Biochemist: A tryptophan sits in a loop at this site on the target, an FMN-dependent NADH:quinone oxidoreductase from Mycoplasmatota, and the binder facing it is a nanobody.

Target sequence: MSKVLFINASPVANEASFSYQLAKTFESEYLKLNPSDQVSWLDLNELDKGSMTLTSKNSKEHFKDENVDPLINQIKSVDKLVVIAPMTNFNYPATLKNWLDKICVANKTFSYKYSKKGGSIGLMDHLKVMIINTQGAPEGWYAFADVTVLLKGVFEFIGAMVDSIKVAGTKVEYLNKQPKEIVEPNLALIKEKAKNF

Starting nanobody: EVQLVESGGGLVQPGGSLRLSCAASGSISSDGFMAWYRQAPGKGRELVAGILNSGNTVYADSVKGRFTISRDNAKNTLYLQMNSLRPEDTAVYYCAFVEDLNTVTNDNTYWGQGTLVTVSS

Predicted complex (target, then binder):
């Protein structure tokens, strides 16, 4: 029995979100294969202090144990993480950045203490992470911007094994379509990824 | 405010040709994505062809080699040259302008009223 946490960072309402619909479909297919697993959701749009941005004026408060430990302990307590992160202005959403700034903490999620070469070791090596990403533009439109590459780097840095589902062209091939219409063309991929997660 | 007006639709025989135009008015100085979509009876809208600010084009597989999209930036006009038309190309054709493709919101999309293309013997 695994514990799975879904992190929703989509900046639009769930009924309008392609990435949320992909995630709900992934959850359904995953639970068909893993019926005893427990799923929970964290919506970063509703997270207490989820819009608080790390600044030069608040950094001491930001890094207090009481502000970071609840989130870090949450990801320590689960086996798998599913991160819903549509591209917004070439990057993942700002609420996800705020969350990442709270969980990427030296000696809690990574450490320099155990490396002989001056690098670091990720402390979250129990985690498997699935990144669910969408983008408005076609695949490869922005050579400089790939949200899945960025997030893979972050989660691997803290020690996780990472896989992804990416669907591009939501403002091109899927323009004027409802989010549920993204399912059928991508269902085989979602099933394969759920099987291997 | 951007307004899009399509023209050039009509009745044509299979194998024939039509040229669609989309005149854009308003403050259309941005280099957004312009495209033709079509909606056949009982179906959803689908991409036919689009042209990026860079000049790169995309085409639906069903129209490749038969349709050519082009854009005249001086006239703010989008064109679709449709050759070798087939009955399955029968649809209302819509011009669309999308101001940016880098966010998840749809509030930056403009649509024309559509122009009917009927391909029938």
């Amino acid at each position: 029995m695994s514990k799975v946490l879904f992190i929703n960072a989509s900046p639009v309402a769930n009924e309008a979100s392609f990435s949320y619909q992909l995630a709900k479909t992934f959850e359904s297919e995953y639970l068909k294969l893993n019926p005893s697993d427990q799923v929970s959701w964290l919506d970063l749009n509703e997270l207490d202090k989820g819009s608080m941005t790390l600044t030069s004026k608040n950094s001491k408060e930001h890094f207090k144990d009481e502000n970071v430990d609840p989130l870090i302990n949450q990801i320590k307590s689960v086996d798998k993480l599913v991160v819903i992160a549509p591209m917004t202005n070439f990057n993942y959403p700002a609420t996800l950045k705020n969350w990442l700034d709270k969980i990427c903490v030296a000696n809690k999620t990574f450490s320099y203490k155990y490396s002989k070469k001056g690098g670091s070791i990720g402390l979250m090596d129990h985690l498997k992470v699935m990144i669910i990403n969408t983008q408005g533009a076609p695949e490869g439109w922005y050579a400089f911007a790939d949200v899945t590459v960025l997030l893979k780097g972050v989660f691997e840095f803290i020690g996780a094994m990472v896989d992804s589902i990416k669907v591009a062209g939501t403002k091109v091939e899927y323009l004027n379509k409802q989010p549920k219409e993204i399912v059928e063309p991508n269902l085989a991929l979602i099933k394969e990824k759920a099987k291997n997660f | 405010e951007v307004q899009l007006v399509e023209s050039g639709g009509g009745l044509v025989q299979p194998g024939g040709s039509l040229r669609l135009s989309c005149a854009a008015s308003g403050s259309i100085s941005s280099d957004g994505f312009m495209a033709w979509y079509r909606q056949a009876p009982g179906k959803g809208r689908e991409l036919v062809a689009g042209i990026l600010n860079s000049g790169n084009t995309v085409y639906a597989d069903s129209v490749k080699g038969r349709f050519t999209i082009s854009r005249d930036n001086a006239k703010n006009t989008l064109y679709l040259q449709m050759n070798s038309l087939r009955p399955e190309d029968t649809a209302v054709y819509y011009c669309a302008f999308v101001e940016d493709l880098n966010t998840v919101t749809n509030d930056n999309t403009y649509w024309g009223q559509g122009t009917l293309v009927t391909v029938s013997s």

Numbering runs sequentially along each chain, not by an antibody scheme. How does the pair fit together?

Structural biologist: Every structure and change in binding here comes from computation, not observation. The site is mostly loops. The binder's CDR1 and CDR2 meet the target's Trp141, its framework lies against target Val172 and Leu175, and its CDR3 runs past target Lys171 toward Asn89 and Pro11. The best design so far serves as the template for each new one.

Biochemist: What does Leu101Arg/Val104Gln do in the binder's CDR3?

Structural biologist: It makes a far poorer predicted binder. Leu101 originally nestles among the target's Ala137, Trp141, Lys171 and Val172, and Val104 against its Pro11, Val12 and Pro86. The model cannot place the mutant reliably, so its contacts are unknown. Putting polar groups into these largely nonpolar patches is probably costly, though either mutation could be responsible.

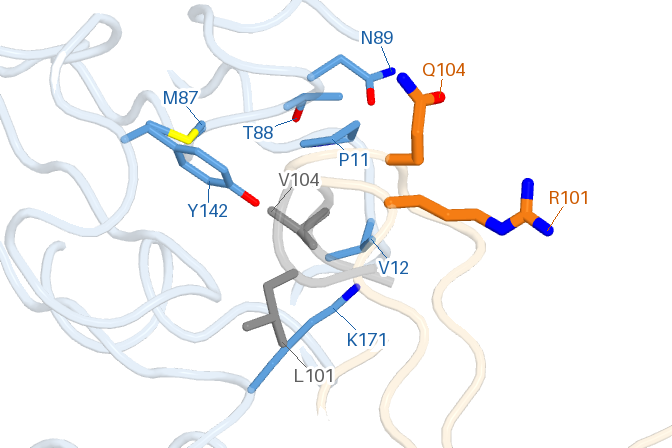
Leu101Arg/Val104Gln, laid onto the template's pose near target Val12, Tyr142 and Lys171, with old side chains gray, new ones orange and target residues blue. Here and below, any dashes link polar atoms that lie close in one sampled model; the description keeps to bonds found in a majority of the models.

Biochemist: And Leu101Ser/Asn102Leu, in the same loop?

Structural biologist: Binding is predicted to weaken greatly, again with no dependable structure. Serine lacks most of leucine's nonpolar surface, while leucine at 102 cannot make asparagine's side-chain hydrogen bond to target Asn89. This pair cannot tell us which matters more.

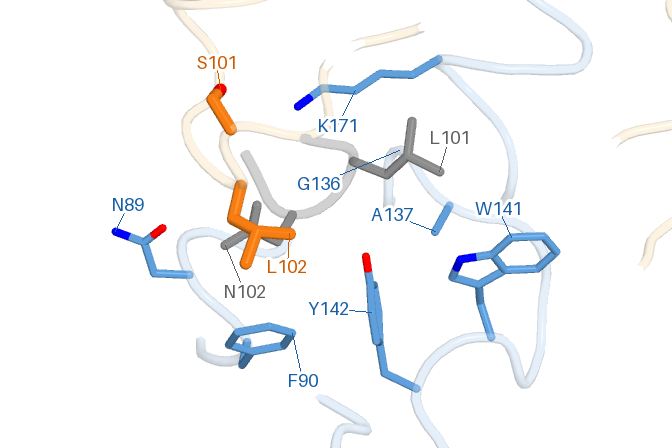
Leu101Ser/Asn102Leu beside target Asn89, Phe90, Ala137 and Trp141.

Biochemist: What about Asp100Ser/Asn108Asp, which moves a negative charge along CDR3?

Structural biologist: That is a better predicted binder, and it becomes the template. Position 100 hydrogen-bonds to target Lys171 through its backbone, which serine does too. Asn108 has no lasting contact, but Asp108 forms a salt bridge with that lysine. The better-placed charge plausibly explains the gain, even though the binder's Thr103 loses its backbone bond to Lys171.

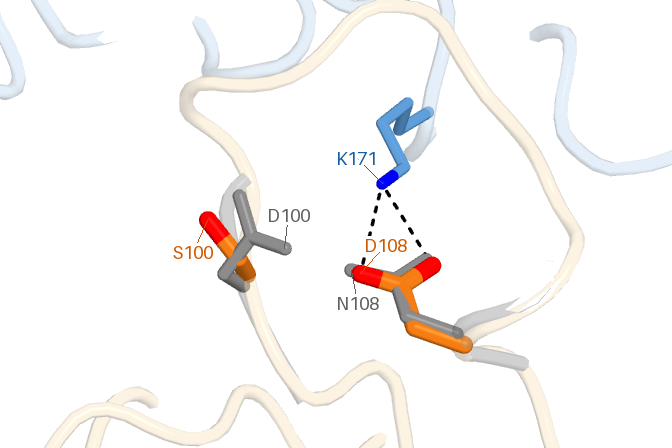
Asp100Ser/Asn108Asp around target Lys171.

Biochemist: How does Leu101Tyr fare by itself?

Structural biologist: By the model, it is much less likely to bind. In the template, Leu101 fits against target Ala137, Lys171 and Val172 and shares a backbone hydrogen bond with Ala137. The tyrosine design yields no trustworthy arrangement. This loss belongs to position 101 alone, and I infer that a large, rigid ring with a hydroxyl fits the space badly.

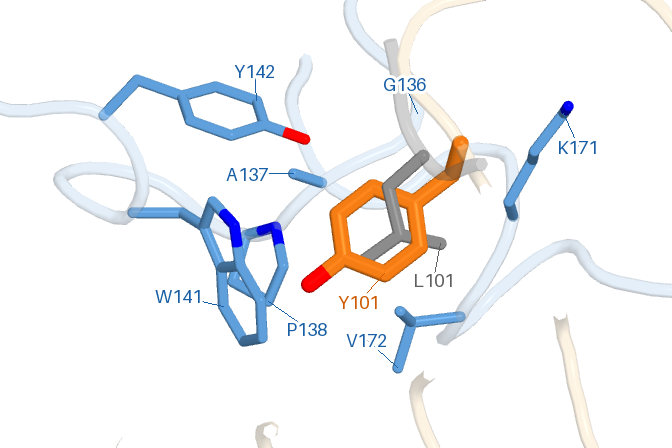
Leu101Tyr among target Ala137, Trp141, Lys171 and Val172.

Biochemist: And Val104Pro, further along CDR3?

Structural biologist: It is predicted to strengthen binding greatly, so it joins the template. Proline keeps valine's contacts with target Pro11, Val12 and Pro86 and also reaches Thr88. Its ring is compact and nonpolar, and may hold the loop in a suitable shape. Nearby, binder Thr103 trades a side-chain bond to target Lys171 for a backbone one, and Leu101 loses its backbone bond to target Ala137.

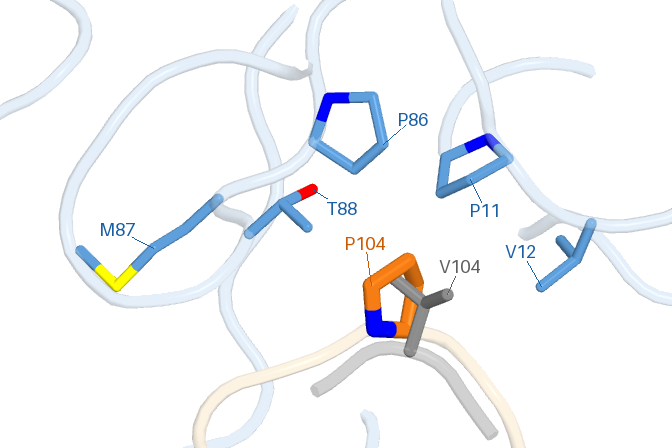
Val104Pro against target Pro11, Val12, Pro86 and Thr88.

Biochemist: What happens with Phe33Met/Leu52Met, in CDR1 and CDR2?

Structural biologist: Predicted binding weakens. Phe33 touches target Trp141 and Val172, whereas Met33 reaches only Val172. Met52 still meets the tryptophan, but the binder's Val58 loses it. A flexible chain probably supports that broad indole less well than an aromatic ring does. New backbone bonds from binder Leu101 to target Gly136 and Ala137 do not rescue the design.

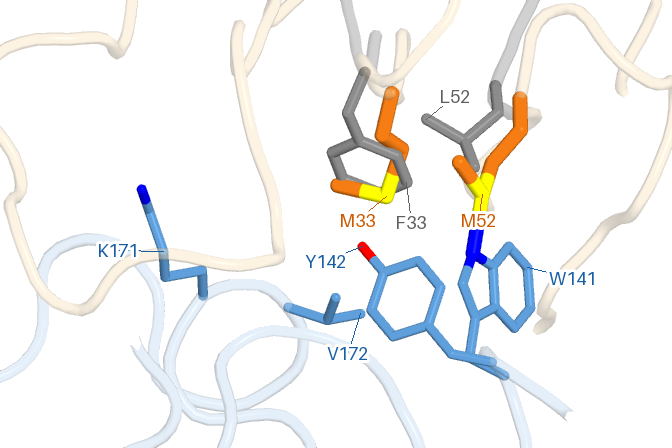
Phe33Met/Leu52Met near target Trp141 and Val172.

Biochemist: How about Thr57Ile/Asn106Phe, in CDR2 and CDR3?

Structural biologist: This design is more likely to bind, by the model, and both mutations are carried forward. Position 57 only grazes target Trp141 before and after. Asn106 just brushes target Ala16, but Phe106 settles against Phe18, Thr170, Lys171 and Leu175. Covering that surface with a nonpolar ring looks like the main benefit, though it is not tested alone. Hydrogen bonds also return from binder Leu101 to target Ala137 and from binder Asn102 to target Asn89.

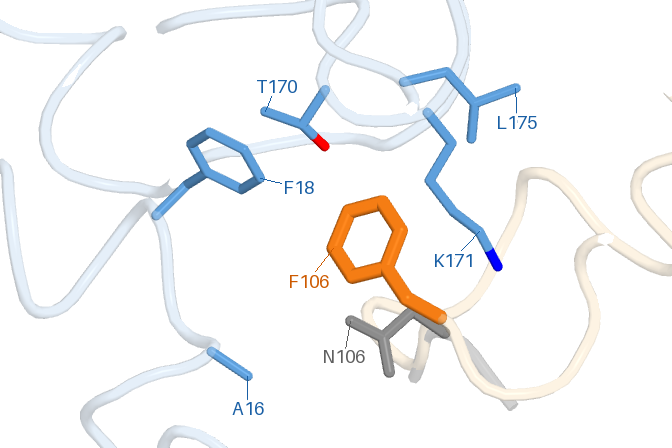
Asn106Phe with target Ala16, Phe18, Thr170, Lys171 and Leu175.

Biochemist: What of Ala96Asn/Leu101His, at the base and middle of CDR3?

Structural biologist: The result is a much poorer predicted binder, and its position on the target is uncertain. Ala96 lies at the fringe of the template's interface, just reaching target Leu175, while Leu101 is well enclosed. Histidine's polar ring may suit that enclosure badly, but asparagine could also disturb the base of the loop.

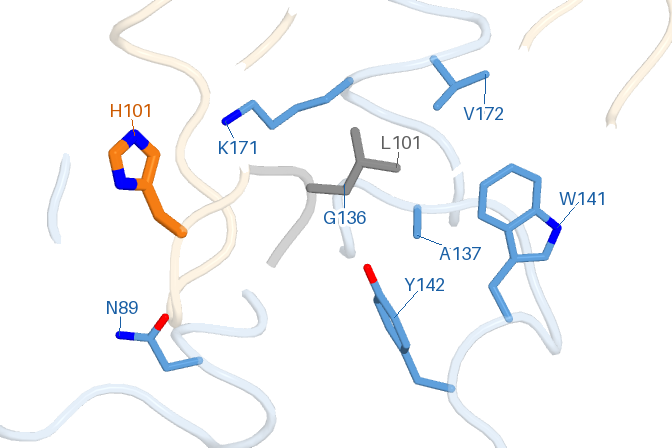
Leu101His, laid onto the template's pose near target Ala137, Trp141, Lys171 and Val172.

Biochemist: And Asn53Arg/Val98Ile, in CDR2 and CDR3?

Structural biologist: They are predicted to weaken binding. Neither residue at 53 engages the target consistently, and Ile98 rests on target Leu175 just as valine does. Binder Leu101 slips off target Lys171, so the extra bulk may nudge the loop, but the contacts give no clear explanation.

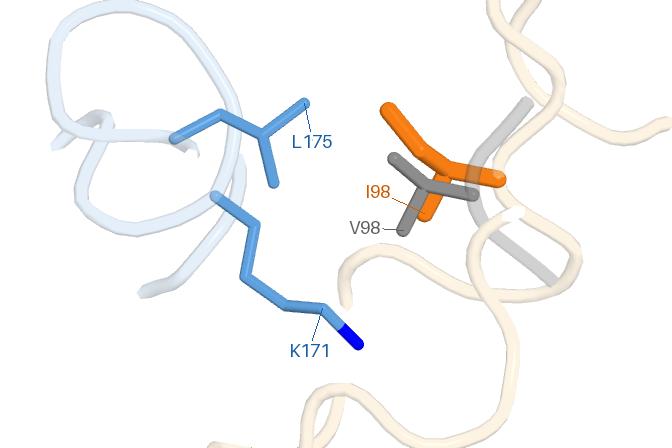
Val98Ile beside target Lys171 and Leu175.

Biochemist: What does Phe33Gly/Ala96Gly give, with both side chains removed?

Structural biologist: A design far less likely to bind, according to the model. Neither glycine keeps hold of the target. Ala96 offers little contact to lose, but removing Phe33 takes a ring away from target Trp141 and Val172, and binder Leu101 also leaves Val172. That lost packing is the likelier cause, although glycines may loosen the nanobody's own fold as well.

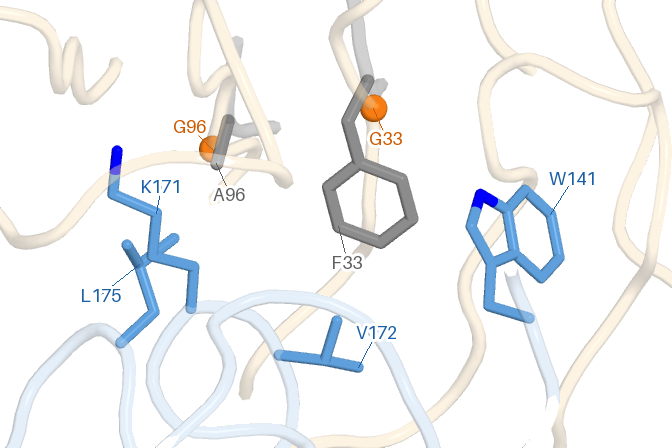
Phe33Gly/Ala96Gly near target Trp141, Val172 and Leu175.

Biochemist: And Phe33Met/Leu52Tyr, which puts a ring in CDR2?

Structural biologist: Predicted binding weakens sharply. Tyr52 touches target Trp141, as leucine does, but Met33 again misses it. The binder's Val58 also loses Trp141, and its Leu101 loses target Val172. Apparently a ring at 52 cannot stand in for one at 33, and it may crowd its neighbours.

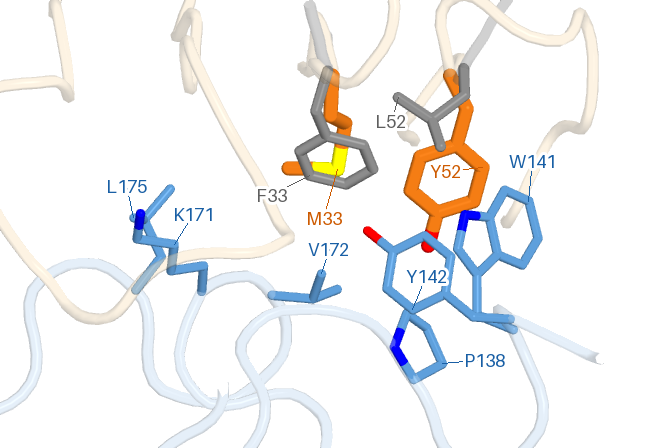
Phe33Met/Leu52Tyr around target Trp141, Tyr142 and Val172.

Biochemist: What does Asn102Ser do alone, in CDR3?

Structural biologist: Predicted binding is essentially unchanged, so the template stands. Serine gives up asparagine's side-chain bond and packing with target Asn89, but keeps the backbone bond to it and the contact with Phe90. Binder Pro104 gains a backbone bond to target Lys171. The amide at 102 seems dispensable.

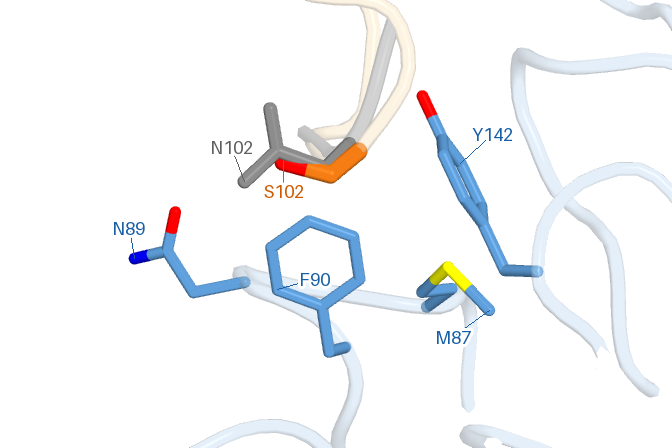
Asn102Ser next to target Asn89 and Phe90.

Biochemist: What about Leu52Val/Leu101Gly, shortening side chains in CDR2 and CDR3?

Structural biologist: That is a far poorer predicted binder, for which the model finds no convincing fit. Both leucines touch target Trp141 in the template. Valine shortens the reach from 52, and glycine would vacate the space between target Ala137, Trp141, Lys171 and Val172. Either could hurt, though the second removes much more surface.

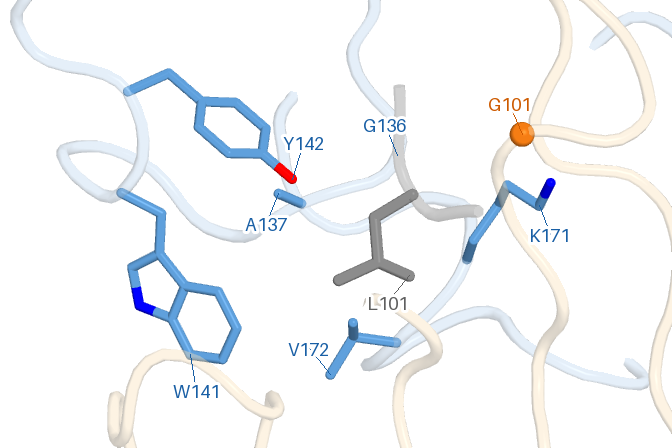
Leu101Gly, laid onto the template's pose among target Ala137, Trp141, Lys171 and Val172.

Biochemist: And Leu101Met/Asp108Arg, both in CDR3?

Structural biologist: The model makes binding much less likely. Met101 keeps target Ala137 and Lys171 within reach, but loses Trp141, Val172 and the backbone bond to Ala137. Arg108 abandons the salt bridge and puts a positive charge where a negative one meets Lys171. Poorer fit and reversed charge may both contribute.

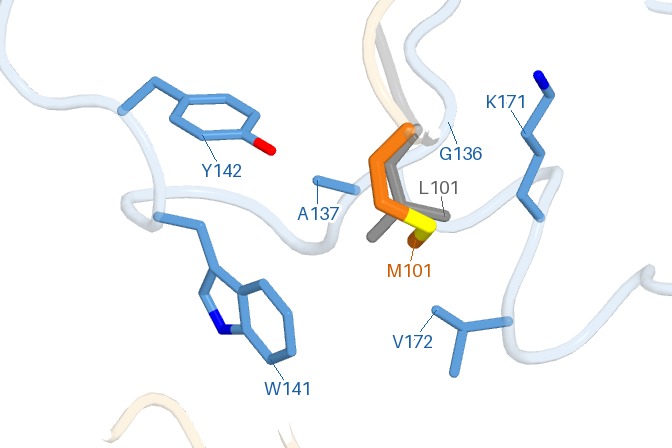
Leu101Met with target Ala137, Trp141, Lys171 and Val172.

Biochemist: How does Asn56Leu/Thr105Gly do, in CDR2 and CDR3?

Structural biologist: It is a poorer predicted binder. Both positions keep their contacts, 56 against target Trp141 and 105 through its backbone to target Lys171. However, binder Leu101 loses its bond to target Ala137 and its contact with Lys171, and binder Asn102 loses its side-chain bond to target Asn89. Glycine may slacken CDR3, though I cannot exclude an effect of Leu56.

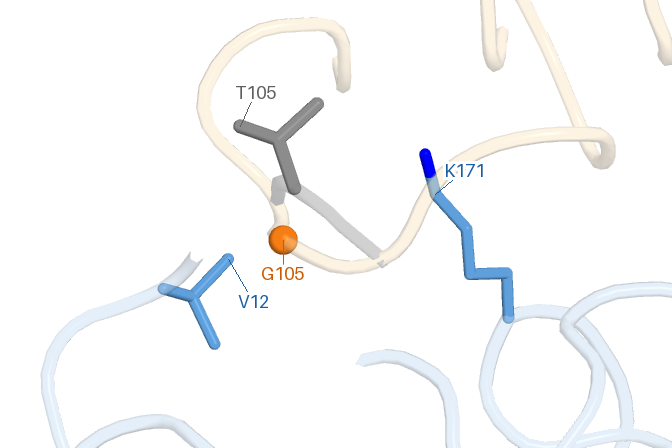
Thr105Gly near target Val12 and Lys171.

Biochemist: What about Asn102Met?

Structural biologist: It is about as likely to bind as the template, by the model, and is not kept. Methionine lies against target Asn89 and Phe90 and preserves the backbone bond to Asn89, without asparagine's side-chain bond. Binder Thr103 adds a bond to target Lys171. Together with serine, this suggests that the backbone matters more here than the side chain.

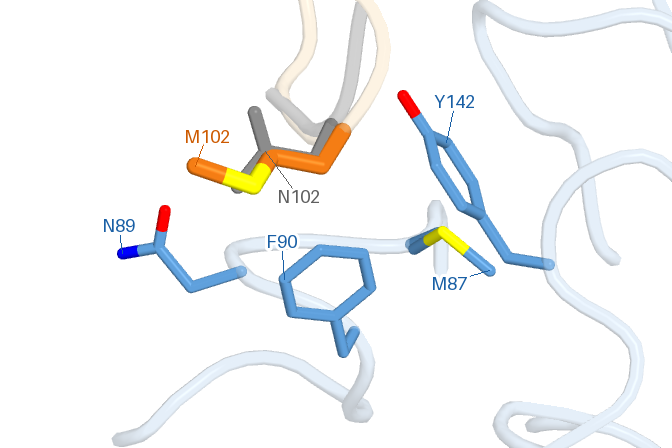
Asn102Met beside target Asn89 and Phe90.

Biochemist: And Ser100Thr/Leu101Ile, side by side in CDR3?

Structural biologist: The pair is predicted to weaken binding. Thr100 keeps the backbone bond to target Lys171, and Ile101 retains leucine's contacts except with target Val172. Binder Asn102 shifts its side chain from target Asn89 to Tyr142. Both new residues branch close to the backbone, which may alter the loop's shape and shorten the reach from 101.

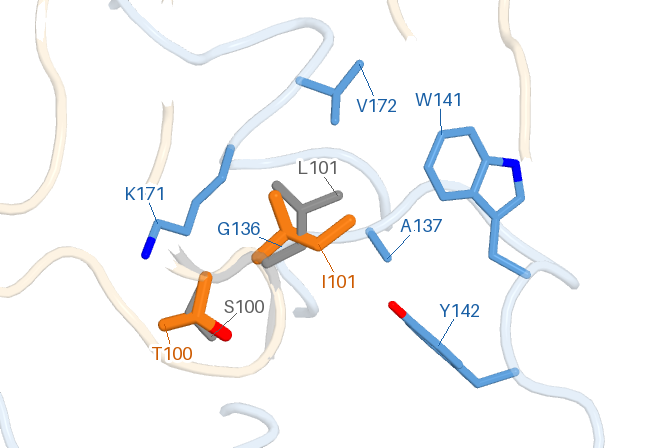
Ser100Thr/Leu101Ile near target Ala137, Trp141, Lys171 and Val172.

Biochemist: Which design comes out best overall?

Structural biologist: The one carrying Thr57Ile/Asp100Ser/Val104Pro/Asn106Phe/Asn108Asp. It is a far better predicted binder than the start, with a confidently modelled interface.

Its sequence: EVQLVESGGGLVQPGGSLRLSCAASGSISSDGFMAWYRQAPGKGRELVAGILNSGNIVYADSVKGRFTISRDNAKNTLYLQMNSLRPEDTAVYYCAFVESLNTPTFDDTYWGQGTLVTVSS

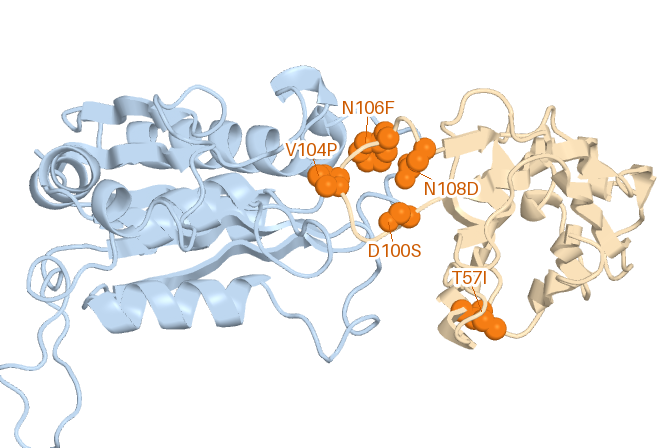
The final complex, with the target pale blue, the binder pale orange and side chains that differ from the start as orange spheres.

Biochemist: So what does this target want from a binder?

Structural biologist: The predictions favor nonpolar side chains of the right shape around target Trp141 and Val172, especially the binder's Leu101 and Phe33, supported by Leu52. Every design replacing one of those fares worse, though only Leu101Tyr isolates a position. They favor proline at 104 against target Pro11, Val12 and Pro86, the one gain traced to a single mutation. With less certainty, they favor an aromatic ring at 106 beside target Phe18 and Leu175, and an acid at 108 facing target Lys171.

That lysine also takes backbone hydrogen bonds from binder positions 100, 103 and 105, so the shape of CDR3 probably matters throughout. The binder's Tyr37, Leu47 and Trp111 complete the contact around target Val172 and Leu175, but remain untested. Position 102 tolerates serine or methionine, with its backbone still paired to target Asn89. The predictions argue against polar, bulky or tiny residues at 101, losing the ring at 33, a positive charge at 108, and possibly glycine within CDR3.